Substitutions at a nanobody interface with a HEPN domain-containing protein

The surface covered by the binder was largely helical, with hydrophobic side chains lying among polar and charged ones. It belonged to a HEPN domain-containing protein from a Candidatus Gottesmanbacteria bacterium, possibly represented here by a single domain. The binder was a nanobody of 118 residues. Nothing was measured in an assay, and all structures and effects on binding were model predictions.

Target sequence: MNTYIALSSLAMDLDRVSIGLYRKSYKMADRFAEEALKRRREIDGKKVKPYIVKLLGDMERSLKSADNDRKAEDTLMYSTLFQNAALAIK

Starting nanobody sequence: EVQLVESGGGLVQPGGSLRLSCTASGMEDDGYIFGWYRQAPGNQRELAATIIRSVRELYADSVKGRFTISRDKNTVYLQMNSLKPEDTAVYYCHLVQLYDTGGRDQYWGQGTQVTVSS

Structure prediction before any mutation:
């Protein structure tokens, strides 16, 4: 898979997790969290800069958290950082 | 309306230092991203350094150990030490503001030129 597409898709999934959590649409948030984890597995760590690998790990831990308020903010932040990273390799 | 005012760019010799500042007016409290991206001629804009929720710093690998990001309320600083010619770029202040109801806004400064040359 193209790394630009994978990071962009991950960013979109995380944005939808955040939207779902803010709207208290927890089925939506859970669905897109599962999609985000699938996208994460498609990203080859050797094809991204090391700081992105660290962020991917932090994002995975955040998705498993039960703290929905913190998760809603964190997923929006990760979405933003991953989208900007994708644009840098386009 | 959020506005970003950048300062501190300039011309410096290799090995020199510069300190960039960016002040955000209209910015609200905690819960957002503040930082610096840079764009060299012919390249895409890329992360240099960012501080997340005023507690977590991230650096591009090319600047780690040489650049330090810090934040004091609505102002973010980038201390750039041991500058190299490859650090030559326009440096853009970046702000992400999160809202209690969800959603985000991103803001970019107009950029400040940093030139590292003999």
């Amino acid at each position: 898979m193209n790394t630009y597409i994978a990071l962009s898709s991950l960013a979109m999934d995380l944005d939808r997790v955040s939207i779902g959590l803010y709207r208290k649409s927890y089925k939506m948030a859970d669905r897109f969290a599962e999609e985000a984890l699938k996208r994460r597995r498609e990203i080859d760590g050797k094809k991204v800069k090391p700081y992105i690998v660290k962020l991917l790990g932090d994002m995975e831990r955040s998705l498993k958290s039960a703290d929905n308020d913190r998760k809603a903010e964190d997923t929006l932040m990760y979405s933003t950082l991953f989208q900007n990273a994708a644009l840098a390799i386009k | 309306e959020v506005q970003l005012v950048e300062s501190g760019g300039g011309l410096v010799q290799p090995g020199g230092s510069l300190r960039l500042s960016c002040t955000a007016s209209g910015m609200e409290d905690d819960g957002y991203i503040f930082g610096w991206y840079r764009q060299a001629p012919g390249n895409q804009r890329e992360l240099a350094a960012t501080i997340i929720r005023s507690v977590r710093e991230l650096y591009a690998d090319s600047v780690k150990g040489r650049f330090t990001i810090s934040r004091d309320k609505n102002t973010v600083y980038l201390q750039m030490n041991s500058l190299k010619p490859e650090d030559t770029a326009v440096y853009y202040c970046h702000l992400v503001q999160l809202y209690d109801t969800g959603g985000r806004d991103q803001y970019w400064g107009q950029g400040t030129q940093v030139t590292v040359s003999s």

Residues were numbered sequentially along each chain, without an antibody numbering scheme. At the outset, the nanobody's framework met target K49, P50, Y51, N84 and A88, while its CDR loops reached a region that included target E73, L76, M77, T80 and L81. Each trial made substitutions in the running best, initially the starting design, and was compared with it.

Trial 1, I33D+I52A, gave a large predicted loss. Binder I33 in CDR1 had rested against target M77 and L81, and binder I52 in CDR2 against M77. In a shifted pose, both replacements only grazed the target. Adding a charge beside this hydrophobic patch while shortening a second side chain probably left it poorly covered.

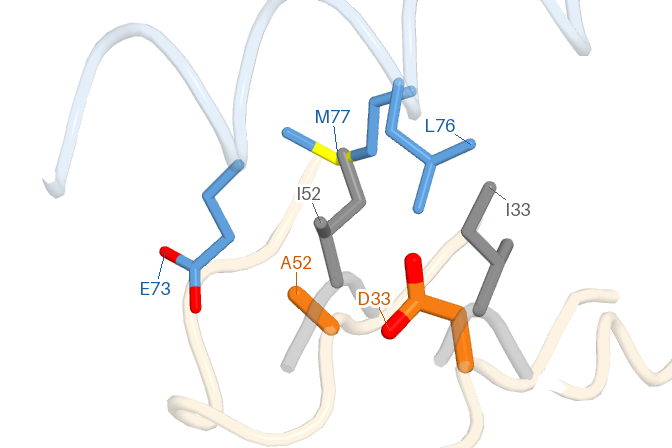
I33D+I52A near target E73, L76 and M77, with the old binder laid onto the new pose, old side chains in gray, new ones in orange and target residues in blue. In every panel, a dashed line is a polar contact in that particular model; a bond that most other predictions lack is treated as absent in the text.

In trial 2, I33K+I52T was predicted to diminish binding sharply. The same isoleucines became a charged lysine and a small polar threonine, and the model could not place the binder with confidence. With both charges tried at position 33, the inference was that the patch around target M77 preferred nonpolar partners.

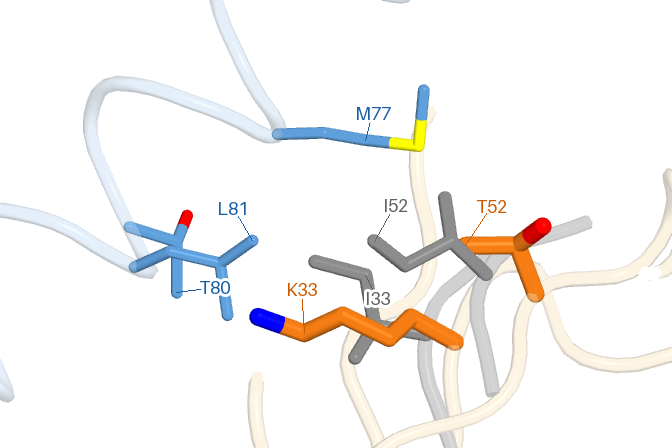
I33K+I52T laid onto the earlier pose, with target M77, T80 and L81.

G102S+R104P, in trial 3, underperformed badly in silico. Within CDR3, G102 had merely brushed target Y22, but R104 had formed a salt bridge with target D15, lain against L76, and hydrogen-bonded to S79, T80 and the L76 backbone. No reliable pose emerged. Proline could not supply those polar interactions, and either substitution might have restricted the loop's shape.

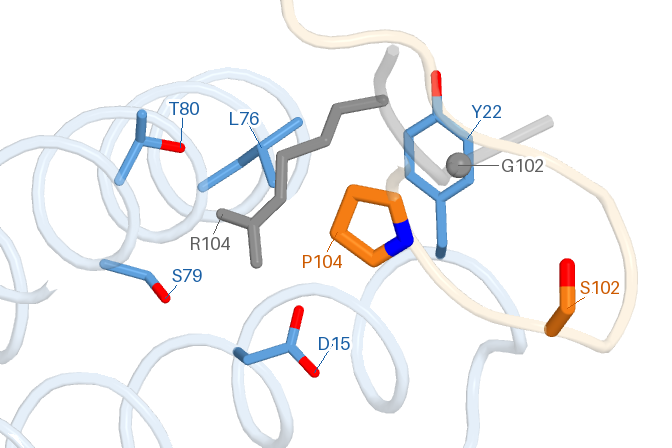
G102S+R104P with target D15, Y22, L76, S79 and T80.

Trial 4 introduced L58F+R104K and was expected to hurt considerably. In CDR2, F58 touched target L55 as the leucine had. Binder K104 retained the salt bridge to target D15 and the contact with L76, but none of the arginine's hydrogen bonds, and the pose moved. Conserving the charge did not preserve the network, although the bulkier phenylalanine may also have contributed.

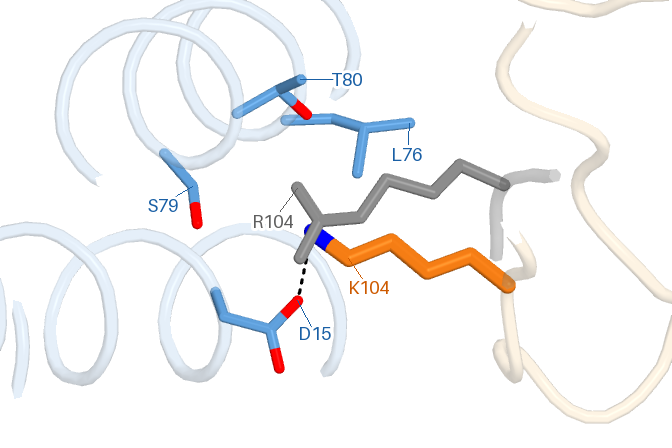
R104K with target D15, L76, S79 and T80.

Trial 5, L98R+R104S, produced a predicted gain and became the running best. In CDR3, L98 had contacted target E73 and L76. As the pose shifted, R98 lay along target S18, Y22 and L76 and hydrogen-bonded to S18, including its backbone. Binder S104 kept only the L76 contact, so the bridge to target D15 proved dispensable here. The new arginine, with a long aliphatic stem and a polar tip, plausibly compensated by matching this mixed surface.

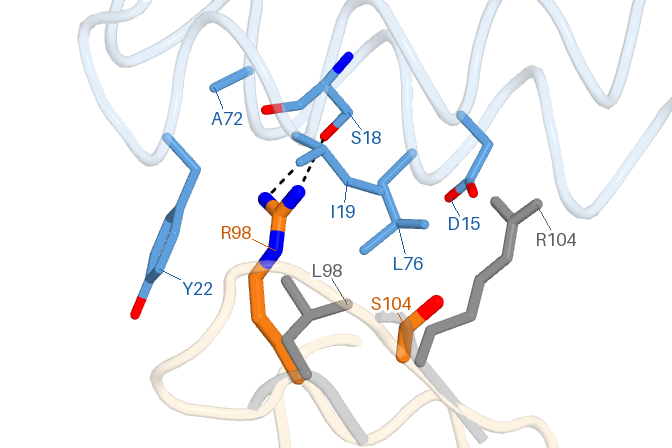
L98R+R104S, with the old binder laid onto the new pose, near target D15, S18, Y22 and L76.

R56D+D100W left predicted binding about the same in trial 6 and was not retained. In CDR2, R56 had bridged to target E73 and D74 while pressing against the like-charged R70, whereas D56 made no lasting contact. In CDR3, W100 skimmed target Y22 just as the aspartate had. Relief from repulsion, or new contacts from binder Y32 in the altered pose, may have offset the lost salt bridges.

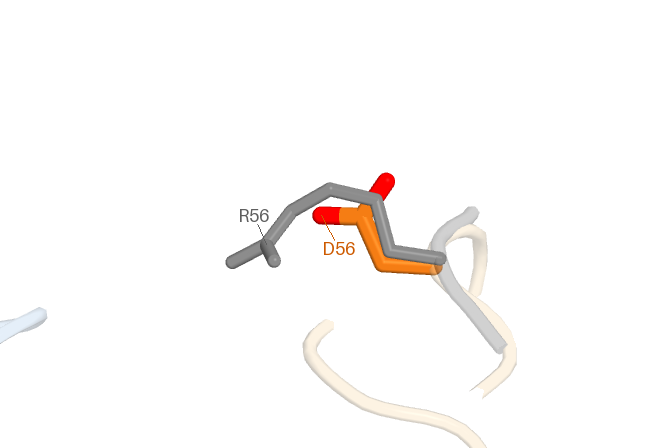
R56D, with the old binder laid onto the new pose and no target residue close enough to be drawn.

Trial 7 combined R53Q+R98Y and incurred a large predicted loss. In CDR2, R53 had formed a salt bridge with target E73, which neutral glutamine could not reproduce, and a rigid tyrosine seemed ill suited to copying the bonds from binder R98 to target S18. Without a dependable pose, these explanations remained tentative.

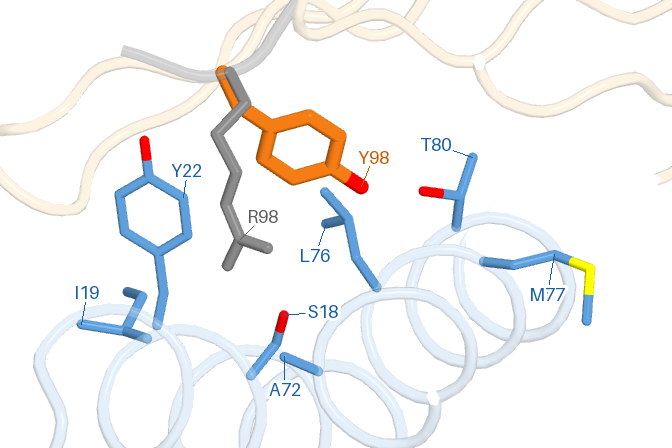
R98Y laid onto the earlier pose, with target S18, Y22, A72 and L76.

In trial 8, R53N+R98L was likewise expected to hurt severely. Asparagine removed the charge facing target E73, leucine had no polar tip for target S18, and the binder's placement was again uncertain. Leucine had occupied position 98 at the start, but alongside both R53 and R104.

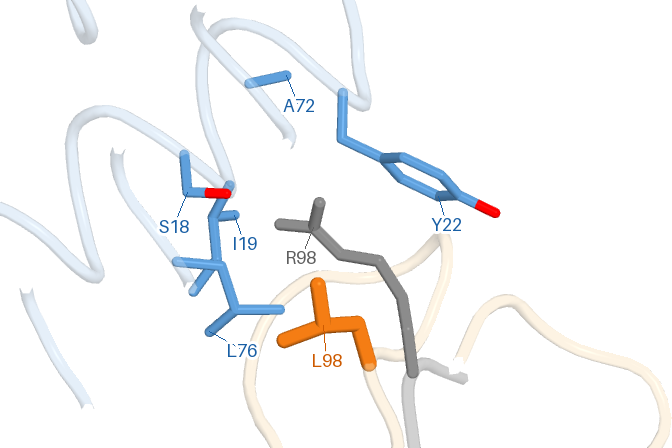
R98L laid onto the earlier pose, with target S18, Y22 and L76.

T50Y+R98Q fell far short of the running best in silico in trial 9. In CDR2, T50 had hardly reached target M77, and the larger tyrosine gained a contact with L81. Binder Q98 kept target L76 but lost S18 and Y22. Although polar, glutamine was apparently too short to span the surface as arginine had.

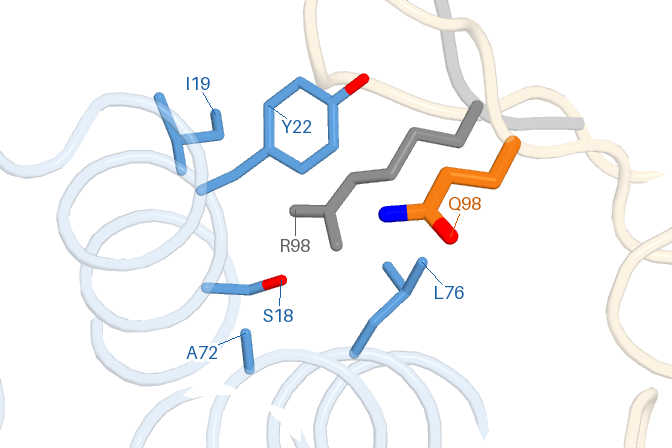
R98Q with target S18, Y22 and L76.

Trial 10, I33L+R98P, was predicted to diminish binding greatly. Binder I33 had been touching target L76 and M77, and leucine preserved its nonpolar character. Proline, however, removed the side chain that reached target S18 and constrained the CDR3 backbone. That made it the likelier cause, though no trustworthy pose was obtained.

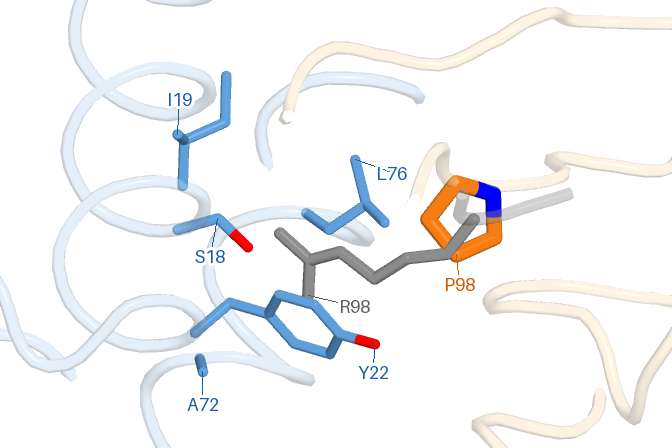
R98P laid onto the earlier pose, with target S18, Y22 and L76.

A large predicted loss followed L58G+R98L in trial 11. Glycine removed the binder side chain that by then covered target M77, and leucine again could not hydrogen-bond to target S18. The model settled on no convincing arrangement. Every replacement of R98 had fared poorly, which suggested that it mattered, although each came with another substitution.

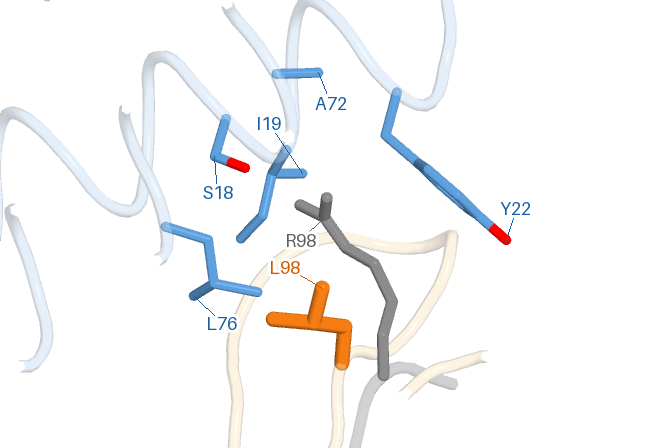
R98L laid onto the earlier pose, with target S18, I19, Y22 and L76.

Trial 12 made Y32F+I33V in CDR1 and underperformed by a wide margin in silico. Binder F32 kept the tyrosine's contacts with target E73 and L76, but the shorter V33 lost L76 and scarcely reached M77. Binder I52 and R53 also stopped nestling against target E73. Hydrophobic character alone was perhaps insufficient at position 33 without adequate reach.

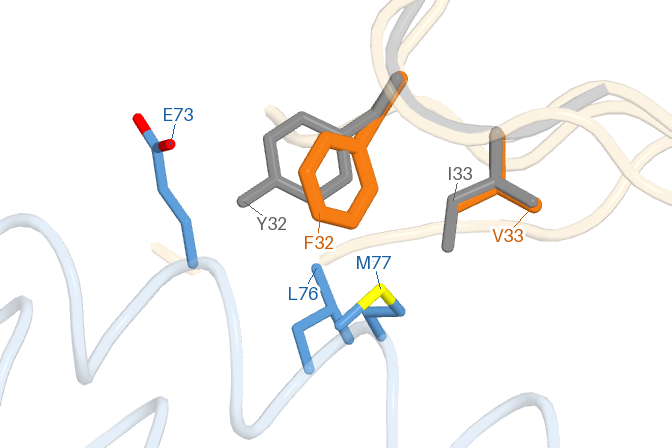
Y32F+I33V, with the old binder laid onto the new pose, near target E73, L76 and M77.

In trial 13, Y32F+G102S was expected to hurt. The phenylalanine again preserved the contacts with target E73 and L76, while binder S102 lost the glycine's faint touch on target I19 and Y22. Binder R98 also lost its hydrogen bond to the target S18 backbone. Serine may have disturbed CDR3, but an effect of the missing tyrosine hydroxyl could not be excluded.

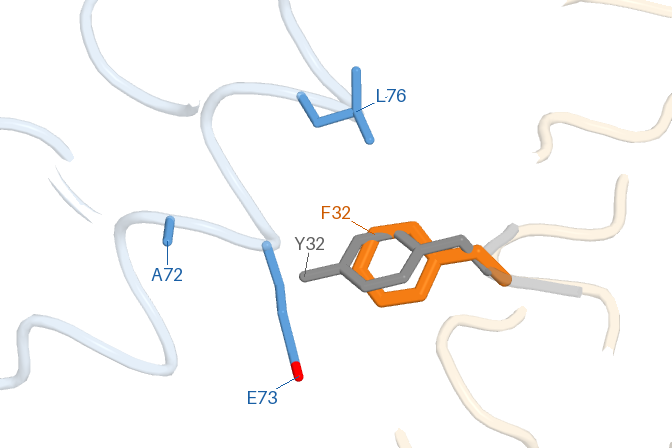
Y32F with target A72, E73 and L76.

Trial 14, T50Y+H94S, performed on a par with the running best in silico and was not kept. Binder Y50 covered target M77 and L81 more fully than threonine had, while S94, at the base of CDR3, gave up the histidine's contact with target T80. These effects may have cancelled. The tolerance of Y50 also pointed toward R98Q as the source of the loss in trial 9.

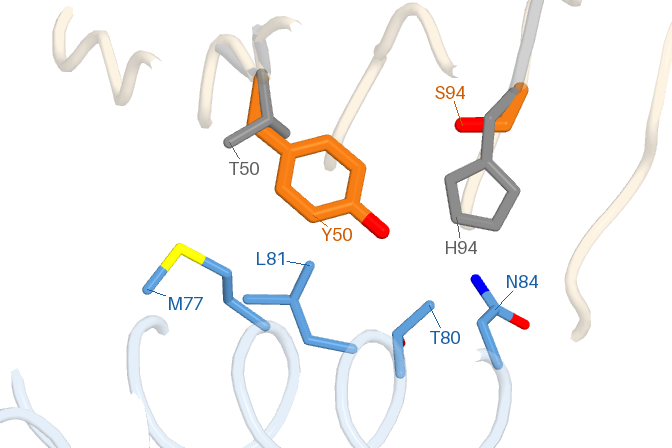
T50Y+H94S with target M77, T80, L81 and N84.

R53K+Y99E brought a predicted loss in trial 15. Binder K53 preserved the contact and salt bridge with target E73, and E99 in CDR3 remained as peripheral to target Y22 as the tyrosine had been. The substituted residues' own contacts therefore did not explain the result, although neighbouring binder R98 lost its bond to the target S18 backbone.

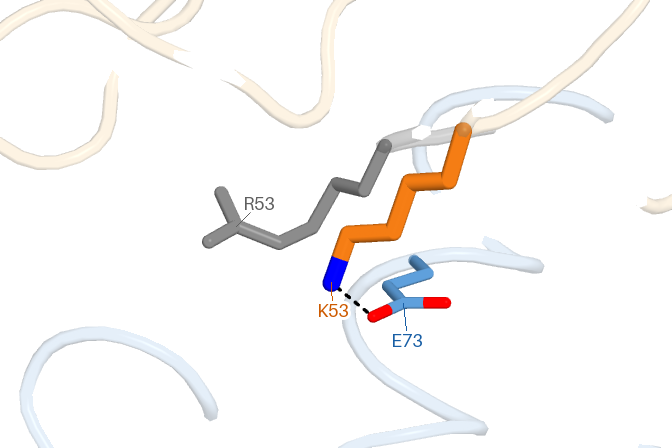
R53K with target E73.

Trial 16, I33L+T101N, was predicted to boost binding and became the running best. In a shifted pose, binder L33 lay against target T80 instead of L76 and M77, while binder Y32 gained contact with M77 and hydrogen bonds to the target backbone at E73 and M77. In CDR3, N101 lacked the threonine's backbone hydrogen bond to target R23 and only brushed Y22. Leucine's different branching may have let CDR1 sit more snugly, though neither substitution was tested alone.

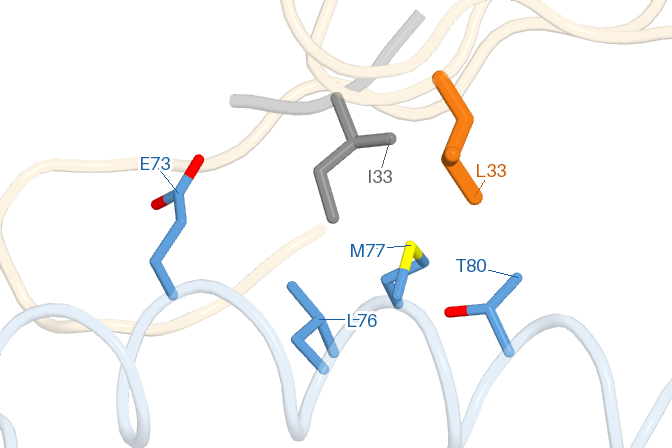
I33L with target E73, L76, M77 and T80.

In trial 17, R53S+G102L was predicted to diminish binding markedly. The short, neutral S53 lost the salt bridge and hardly reached target E73, while binder L102 found no stable partner despite its size. Binder L58 and D61 also lost contact with target L81 and P50, respectively. Both the missing charge and reduced flexibility in CDR3 could have contributed.

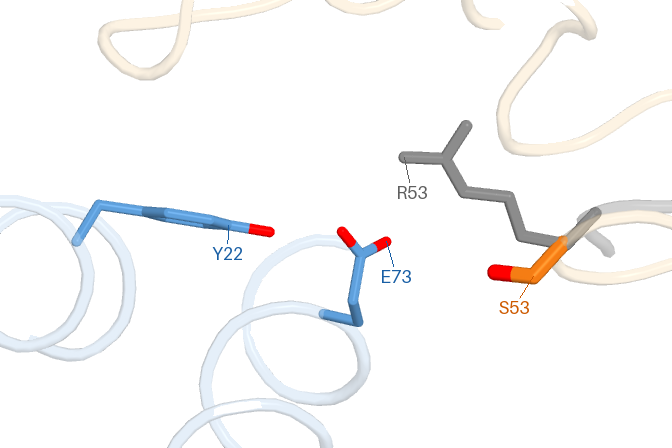
R53S with target Y22 and E73.

Y32S+Y59V made no appreciable predicted difference in trial 18 and was set aside. Binder S32 replaced the tyrosine's extensive contacts along target E73, L76 and M77 with hydrogen bonding to E73, and binder L33 picked up M77. In CDR2, V59 lost only a marginal contact with target Y51. An aromatic ring thus appeared unnecessary at position 32, perhaps provided that a polar group remained.

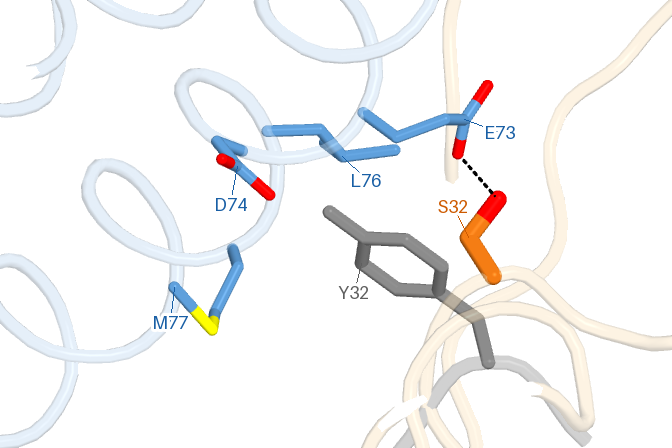
Y32S with target E73, L76 and M77.

Trial 19, Y32R+Y99L, outperformed the running best in silico and replaced it. Binder R32 traded the tyrosine's backbone hydrogen bonds and M77 contact for a salt bridge with target E73, while still lying against L76. Binder L99 remained at the fringe of target Y22. Elsewhere, binder L33 gained target L81, N101 bonded through its backbone to target R23, and Q106 met target T80. Arginine plausibly suited an acid beside a hydrophobic residue, although Y99L may have helped indirectly.

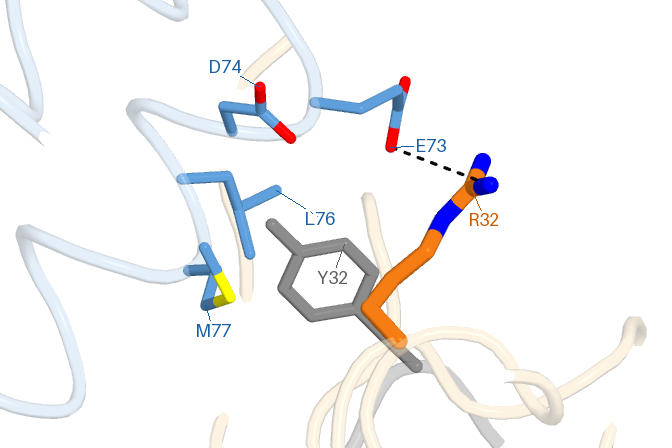
Y32R with target E73, D74, L76 and M77.

The design from trial 19 was the overall best, with a confidently modelled interface and a large predicted gain over the start. It carried L98R+R104S, I33L+T101N and Y32R+Y99L.

Final nanobody sequence: EVQLVESGGGLVQPGGSLRLSCTASGMEDDGRLFGWYRQAPGNQRELAATIIRSVRELYADSVKGRFTISRDKNTVYLQMNSLKPEDTAVYYCHLVQRLDNGGSDQYWGQGTQVTVSS

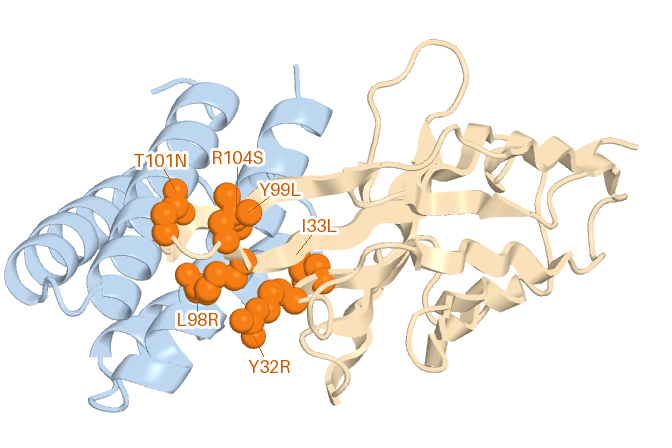
The final complex, with the target in pale blue, the binder in pale orange and side chains that differ from the start as orange spheres.

Taken together, the predictions favored long, positively charged side chains around target E73 and L76. In the final model, binder R98 hydrogen-bonded to target S18 and the A72 backbone, lay along Y22 and L76, and joined binder R32 in forming salt bridges to E73. Binder R53 also rested against E73, and every variant that replaced it underperformed. Nonpolar side chains were favored over the adjoining patch, with binder L33 on target T80 and L81, I52 on M77, and L58 on Y51 and L81. The framework, never varied, completed the interface, pairing binder Y37 with target N84, Q44 with A88, E46 with K49, L47 with Y51, and D61 with P50 and Y51. A small serine sufficed at binder position 104 when R98 was present.

The predictions argued against charged or shortened side chains at binder position 33, smaller ones at 52, proline at 98 or 104, and replacing R53, R98 or G102. Because substitutions always came in pairs, these preferences were inferred from recurring patterns, and they remained untested by experiment.